Biochemist: The target is a bacteriocin immunity protein from Liquorilactobacillus.

Target sequence: MKWYSGGKERGDEAIKIIEELLVELKSNVDNEPLENILLSYKNEIMSKSYSIPLLFNRMNLEISKTIRNHGIKLSDVESKKLKELMNLSNIRYGY

Starting minibinder: SEEEDAFQMAMVVLDFVVRRYPELGELFDELLENSPEAIRLIRRFGLEFPRDRREIIRGVKEGDYEEAVERFVNNHPGELERFIRRLERILAAQ

Predicted complex (target, then binder):
């Protein structure tokens, strides 16, 4: 696990994970609503919001809602990466 | 759990506040990243309003919580202001 000293480092890690997820998700057109949400939050993180922990909390709520409302079924690989992304709100450990 | 719900309630309230008052974003970022004391206060804040918490958490689970949060903020402006000031004092002390 990795401890982040500030929201900027967590923002950069989130962007990396989102980009990997977007590649995986494109193989199934049913994932488009989740892709749209992830792209929107990637853009918002890149705008360098000073409220990274609050932004991540809102992102996690919106991901959960999107999966539920659209009946999205993720592969094991996609699910693992999504959990990595969503757990960034709770990372307290450094290298 | 009740404590997890309390923290989640407080987080959506702070998100509502920071979207209206962006100048508080740096305060919340610093405290949420680096202050165990602030985390405990945030959780305690969410514990103090069990009826409002129930309504807000229901909205979170249903994916529609903004109206419930707005009602809480409008009904508890003094409590919210005191909560924010306590967070500011934690940052100033540490």
């Amino acid at each position: 696990m990795k401890w982040y000293s500030g929201g900027k480092e967590r923002g950069d890690e989130a962007i990396k994970i989102i980009e990997e997820l977007l590649v995986e998700l494109k193989s199934n057109v049913d994932n488009e609503p989740l892709e749209n949400i992830l792209l929107s939050y990637k853009n918002e993180i890149m705008s360098k919001s000073y409220s990274i922990p609050l932004l991540f909390n809102r992102m996690n709520l919106e991901i959960s809602k999107t999966i539920r409302n659209h009946g999205i079924k993720l592969s094991d690989v996609e699910s693992k990466k999504l959990k990595e992304l969503m757990n960034l709100s709770n990372i307290r450990y450094g290298y | 759990s009740e404590e997890e719900d309390a923290f989640q309630m407080a987080m959506v309230v702070l998100d509502f506040v920071v979207r209206r008052y962006p100048e508080l974003g740096e305060l919340f970022d610093e405290l949420l990243e680096n202050s165990p004391e602030a985390i405990r206060l945030i959780r305690r804040f969410g514990l103090e309003f069990p009826r409002d918490r129930r309504e807000i958490i229901r909205g979170v689970k249903e994916g529609d919580y903004e109206e419930a949060v707005e009602r809480f903020v409008n009904n508890h402006p003094g409590e919210l202001e005191r909560f924010i000031r306590r967070l500011e004092r934690i940052l100033a002390a540490q």

Every structure here, and every gain, loss or lack of change, is computed rather than measured.

What does the swap Q8K do in the binder's helix 1?

Structural biologist: Predicted affinity decreases. Q8 hydrogen-bonds to target N57 and rests against target L61, whereas lysine loses the bond and only grazes L61. Binder L14, F28 and D29 also lose packing around target P53 and L54, which a new bond from D29 to target S51 apparently cannot offset. The starting design remains the parent sequence.

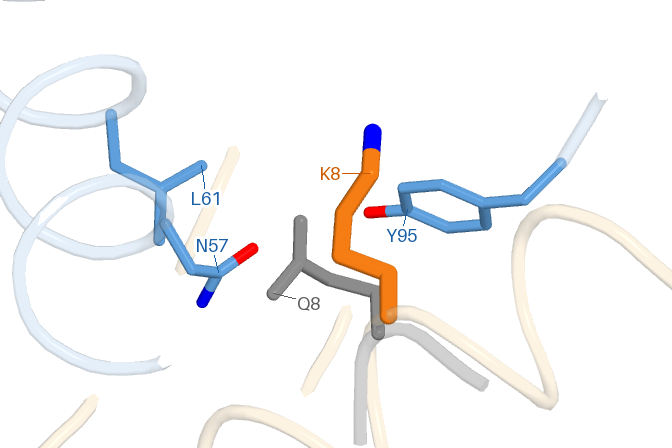
Q8K beside target N57, L61 and Y95, with the old side chain gray, the new one orange and target residues blue. Only one of the repeated predictions is pictured each time, with dashes for its possible hydrogen bonds; the text goes by what most predictions agree on, which may be fewer bonds.

Biochemist: What about G25A+D29Q, in helix 2?

Structural biologist: Predicted affinity is about the same, so neither swap is kept. Alanine, like glycine, only brushes the target. Q29 trades packing against target Y50 and P53 for target W3, and adds backbone-mediated hydrogen bonds with target S51 and I52. The gains and losses may cancel.

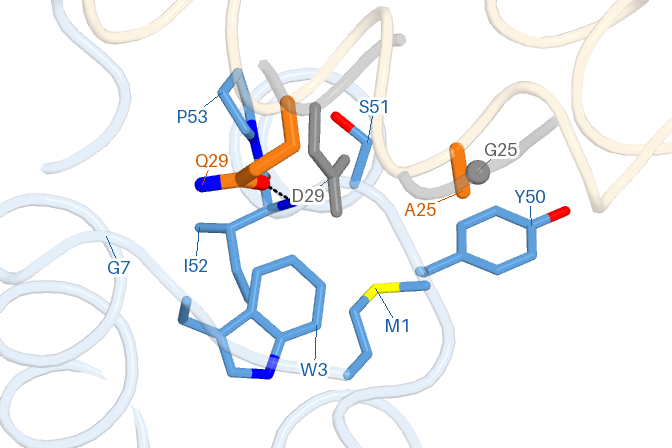
G25A+D29Q with target W3, Y50, S51, I52 and P53.

Biochemist: And D29M+E33K, in the same helix?

Structural biologist: That is a far poorer predicted binder, with no reliable placement on the target. In the parent sequence, D29 lies against target Y50, S51 and P53, and E33 forms a salt bridge with target R10. Lysine could repel that arginine, but this round cannot separate the two swaps.

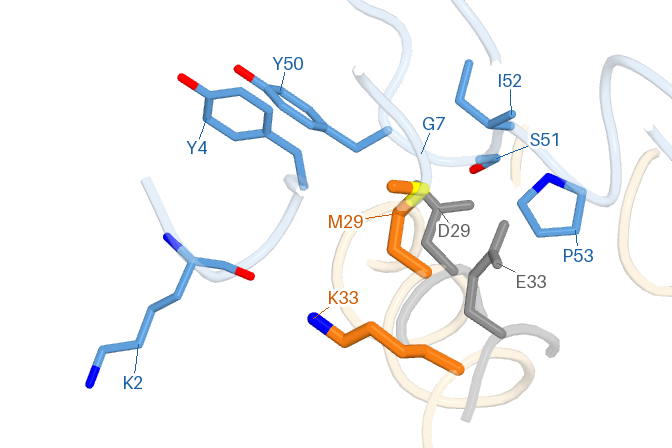
D29M+E33K with target Y50, S51, I52 and P53.

Biochemist: How does R19W fare in helix 1?

Structural biologist: It is computed to be neutral and is set aside. R19 sits near the like charge of target R58. Tryptophan removes that pairing but makes only glancing contact with target Y50, so the repulsion may cost little.

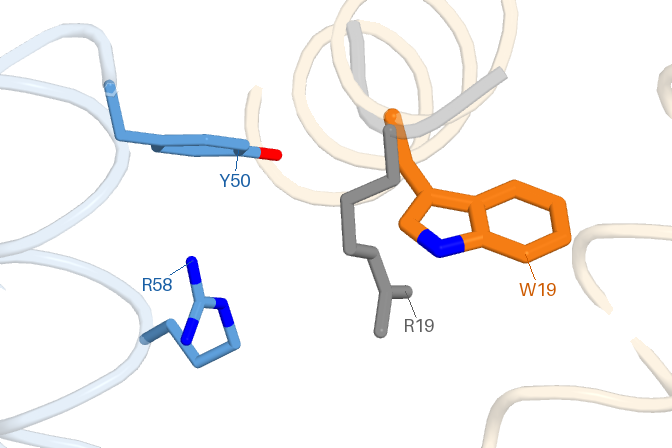
R19W with target Y50 and R58.

Biochemist: What happens with F28M+E33N, in helix 2?

Structural biologist: Predicted affinity increases, and both swaps enter the parent sequence. Flexible methionine keeps the nonpolar contact that phenylalanine makes with target L54. N33 stays against target P53 and replaces the salt bridge to target R10 with a hydrogen bond. Binder R19 gains a backbone hydrogen bond with target Y50, while binder L14 and D29 lose some packing. The helices may settle more comfortably, though neither swap can be credited alone.

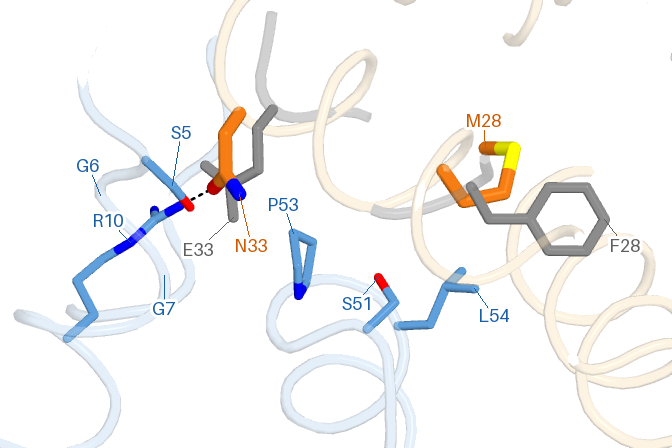
F28M+E33N with target R10, P53 and L54.

Biochemist: Back in helix 1, what does Q8D do?

Structural biologist: It is computed to be strongly unfavorable. Aspartate forms a salt bridge with target R92 but gives up glutamine's contacts with target N57 and L61. Since either charge does worse here, the site seems to prefer a neutral amide long enough to reach N57.

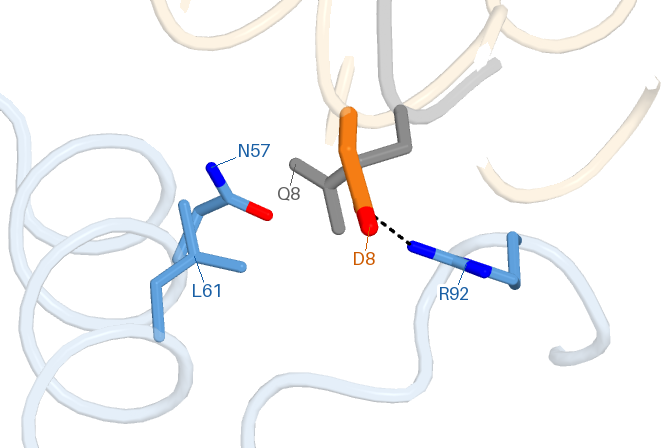
Q8D with target N57, L61 and R92.

Biochemist: And M11Q+G63N, in helix 1 and a loop?

Structural biologist: Predicted affinity decreases sharply. Q11 still meets target L54 and N57. At binder position 63, a backbone hydrogen bond with target K65 gives way to packing against it and a bond to target R68. Binder R19 also loses its bond with target Y50. A polar amide may suit the leucine less than methionine does, or the loop may need glycine's flexibility.

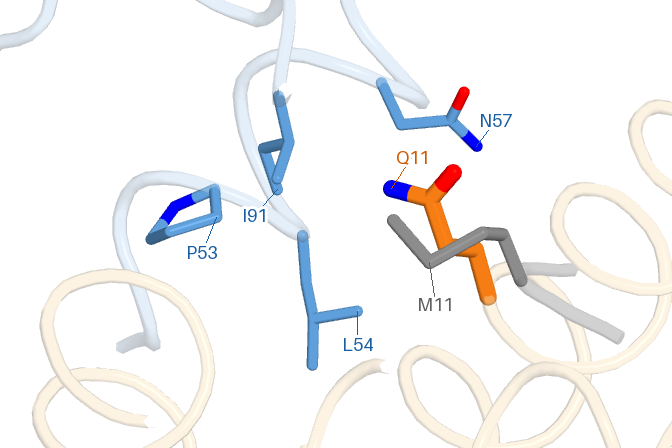
M11Q with target P53, L54, N57 and I91.

Biochemist: What comes of F7V+D15L, both in helix 1?

Structural biologist: The pair is computed to be very unfavorable, and no dependable binding arrangement emerges. F7 has no consistent target contact in the parent sequence, but D15 hydrogen-bonds to target Y50, leans on it and forms a salt bridge with target R58. Leucine's side chain cannot supply those polar interactions, a plausible cause, although F7V may contribute.

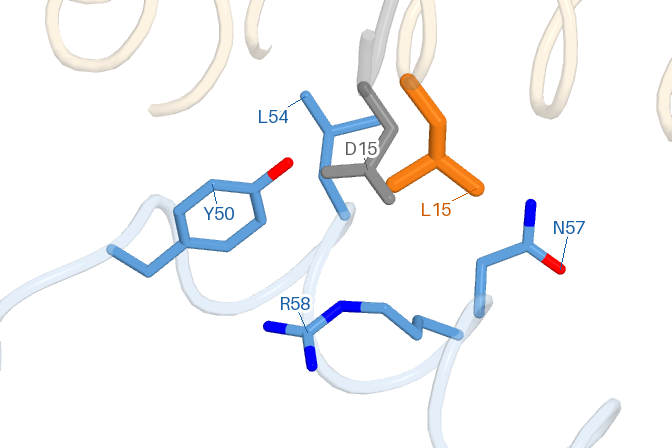
D15L with target Y50, L54, N57 and R58.

Biochemist: How about D29A alone, in helix 2?

Structural biologist: It is a poorer predicted binder. D29 sits against target S51 and hydrogen-bonds to the backbone of target I52, while alanine scarcely reaches target S51 and P53. Binder R19 and N33 lose contacts too, though binder D15 gains one with target L54. Given the earlier tolerance of glutamine, this position probably wants a side chain that can hydrogen-bond.

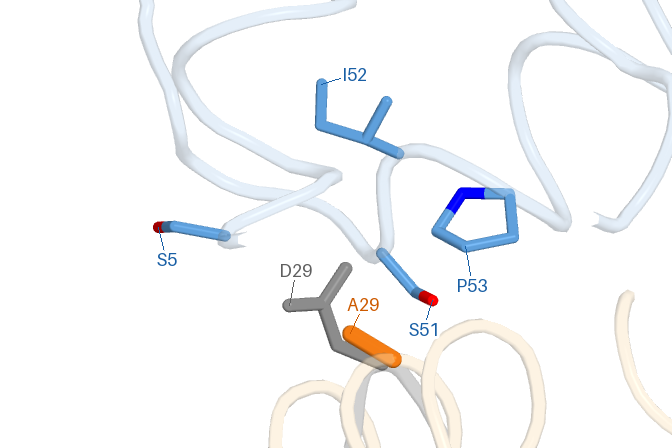
D29A with target S51, I52 and P53.

Biochemist: What does D15Y+L32D do, across helices 1 and 2?

Structural biologist: There is a large decrease in predicted affinity, and the binder's placement becomes uncertain. Tyrosine removes the charge that pairs with target R58, while aspartate puts a charge where L32 nestles against nonpolar target P53 and L54. Either mismatch could be responsible.

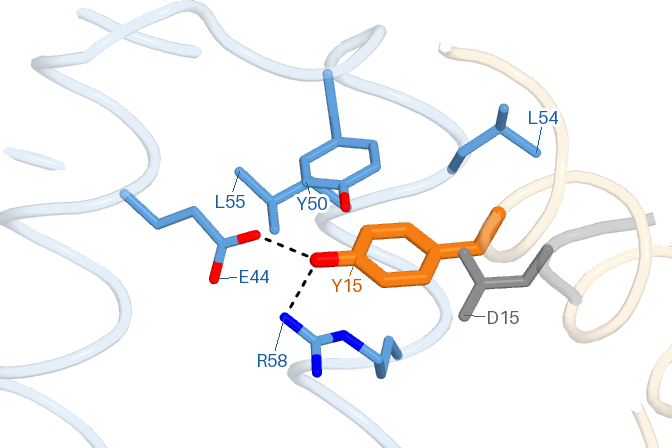
D15Y with target Y50, L54 and R58.

Biochemist: And V18M+Y65F, in helices 1 and 5?

Structural biologist: This round gives a much poorer predicted binder. M18 retains valine's contacts with target Y50 and L54, and F65 retains tyrosine's with target L61. Binder N33 slips off target P53, but the contacts do not explain so large a drop.

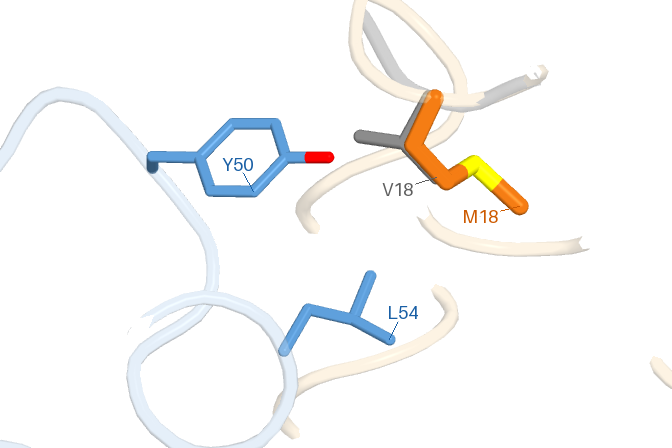
V18M with target Y50 and L54.

Biochemist: What about E4D+E30V, in helices 1 and 2?

Structural biologist: Predicted affinity holds roughly level, so the parent sequence stands. D4 loses glutamate's faint contact with target Y95. V30 reaches target W3 and Y4, where E30 has no regular partner. Binder R43 gains a bond to the backbone of target G94, and binder N33 loses its packing with target P53. The added contacts bring no evident net benefit.

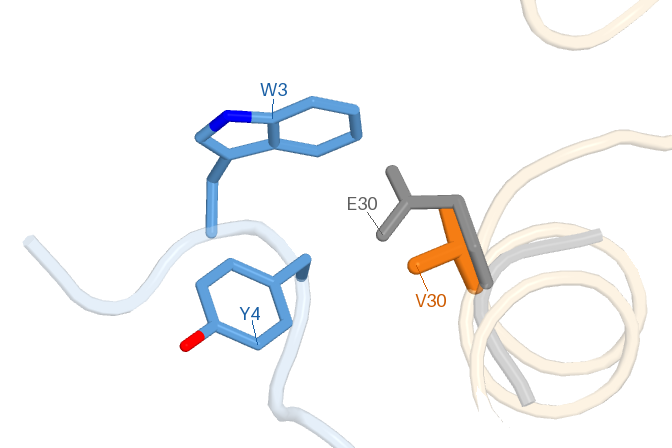
E30V with target W3 and Y4.

Biochemist: How does G25S fare in helix 2?

Structural biologist: It is computed to be favorable and joins the parent sequence. Glycine only skims target S51, whereas serine hydrogen-bonds to its backbone. Alanine makes no such bond in the earlier paired round, suggesting that the hydroxyl matters more than simply replacing glycine.

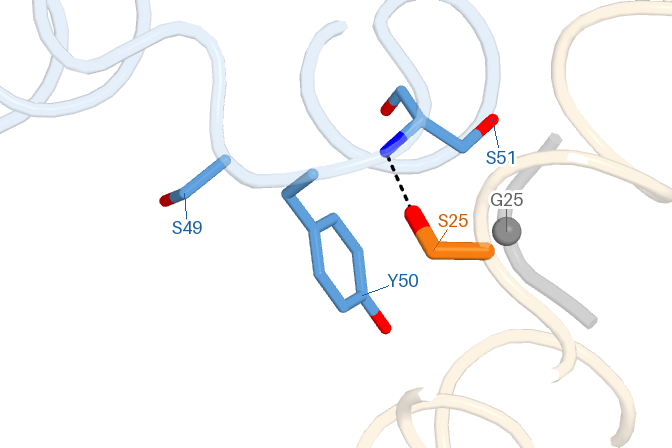
G25S with target S49, Y50 and S51.

Biochemist: And E30W+P36A, in helices 2 and 3?

Structural biologist: The computed effect is negligible, and neither is retained. Tryptophan, like glutamate, finds no lasting partner, and alanine loses proline's contact with target Y93. That contact appears dispensable in this pairing.

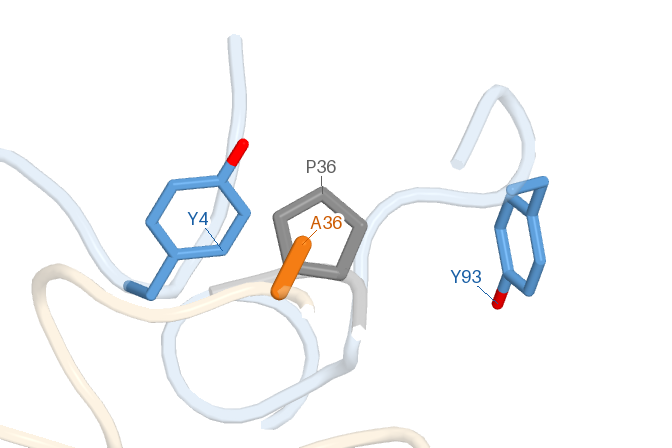
P36A with target Y4 and Y93.

Biochemist: What happens with F83L+E88R, in helix 6?

Structural biologist: It is a better predicted binder and becomes the parent sequence. Neither position consistently touches the target before or after, so contacts do not explain the gain. An effect on the binder's own packing or charge is possible.

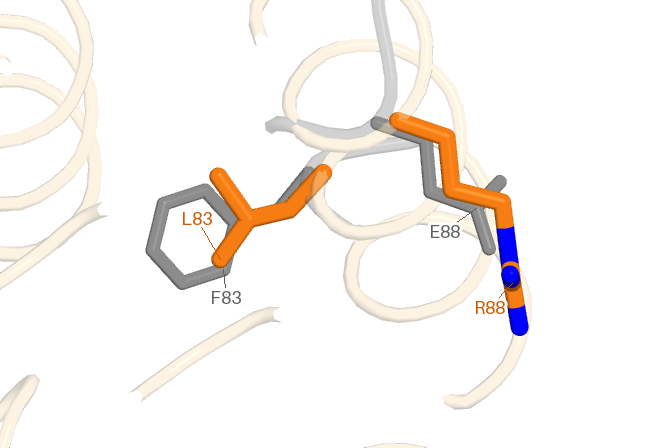
F83L+E88R, with no target residue near enough to draw.

Biochemist: What does S25G+N33E do, restoring two starting residues in helix 2?

Structural biologist: Predicted affinity decreases, so S25 and N33 stay. Glycine forfeits the bond to the backbone of target S51. E33 replaces the hydrogen bond to target R10 with a salt bridge and adds contacts with target G6 and Y93. Binder D15 gains packing with target L54, but binder R19 loses its bond with target Y50. The drop fits serine's earlier benefit, though the share due to N33E is unresolved.

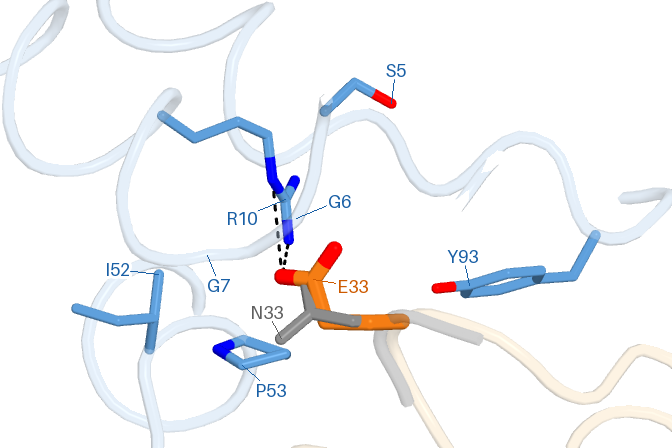
N33E with target G6, R10, P53 and Y93.

Biochemist: Which design comes out best overall?

Structural biologist: The one carrying G25S+F28M+E33N+F83L+E88R. It is a far better predicted binder than the start, with a confidently modelled interface.

Final sequence: SEEEDAFQMAMVVLDFVVRRYPELSELMDELLNNSPEAIRLIRRFGLEFPRDRREIIRGVKEGDYEEAVERFVNNHPGELERLIRRLRRILAAQ

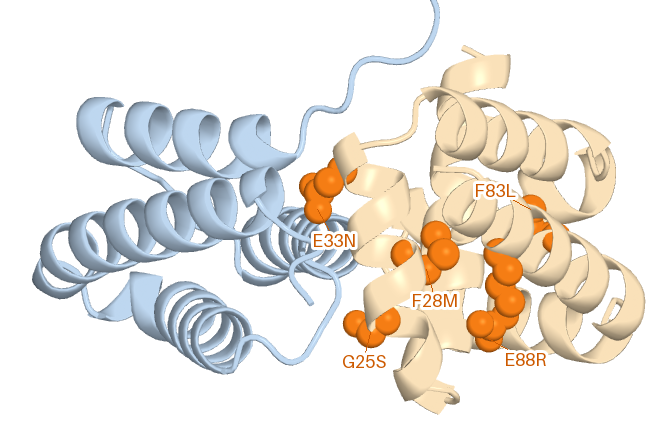
The final complex, with the target pale blue, the binder pale orange and side chains that differ from the start as orange spheres.

Biochemist: So what does this target want from a binder?

Structural biologist: The predictions favor nonpolar packing surrounded by well-placed polar groups. Binder M11, V18, M28 and L32 cover target L54. Binder V60 and Y65 meet target L61, and binder F7 and I39 meet target Y93.

Single swaps give the clearest preferences: glutamine at binder position 8 for target N57, serine at 25 for the backbone of target S51, and a hydrogen-bonding side chain such as aspartate at 29 for the backbone of target I52. Paired swaps suggest, less firmly, keeping binder D15 for target Y50 and R58, binder N33 for target R10, and binder G63 in the loop by target K65. Binder L83 and R88 are favored together, away from the interface.

The predictions argue against a charge at binder position 8 or alanine at 29. With the caution due to paired swaps, they also discourage polar replacements at 11 or 32, losing the acid at 15, lysine at 33, and V18M+Y65F, however conservative it looks.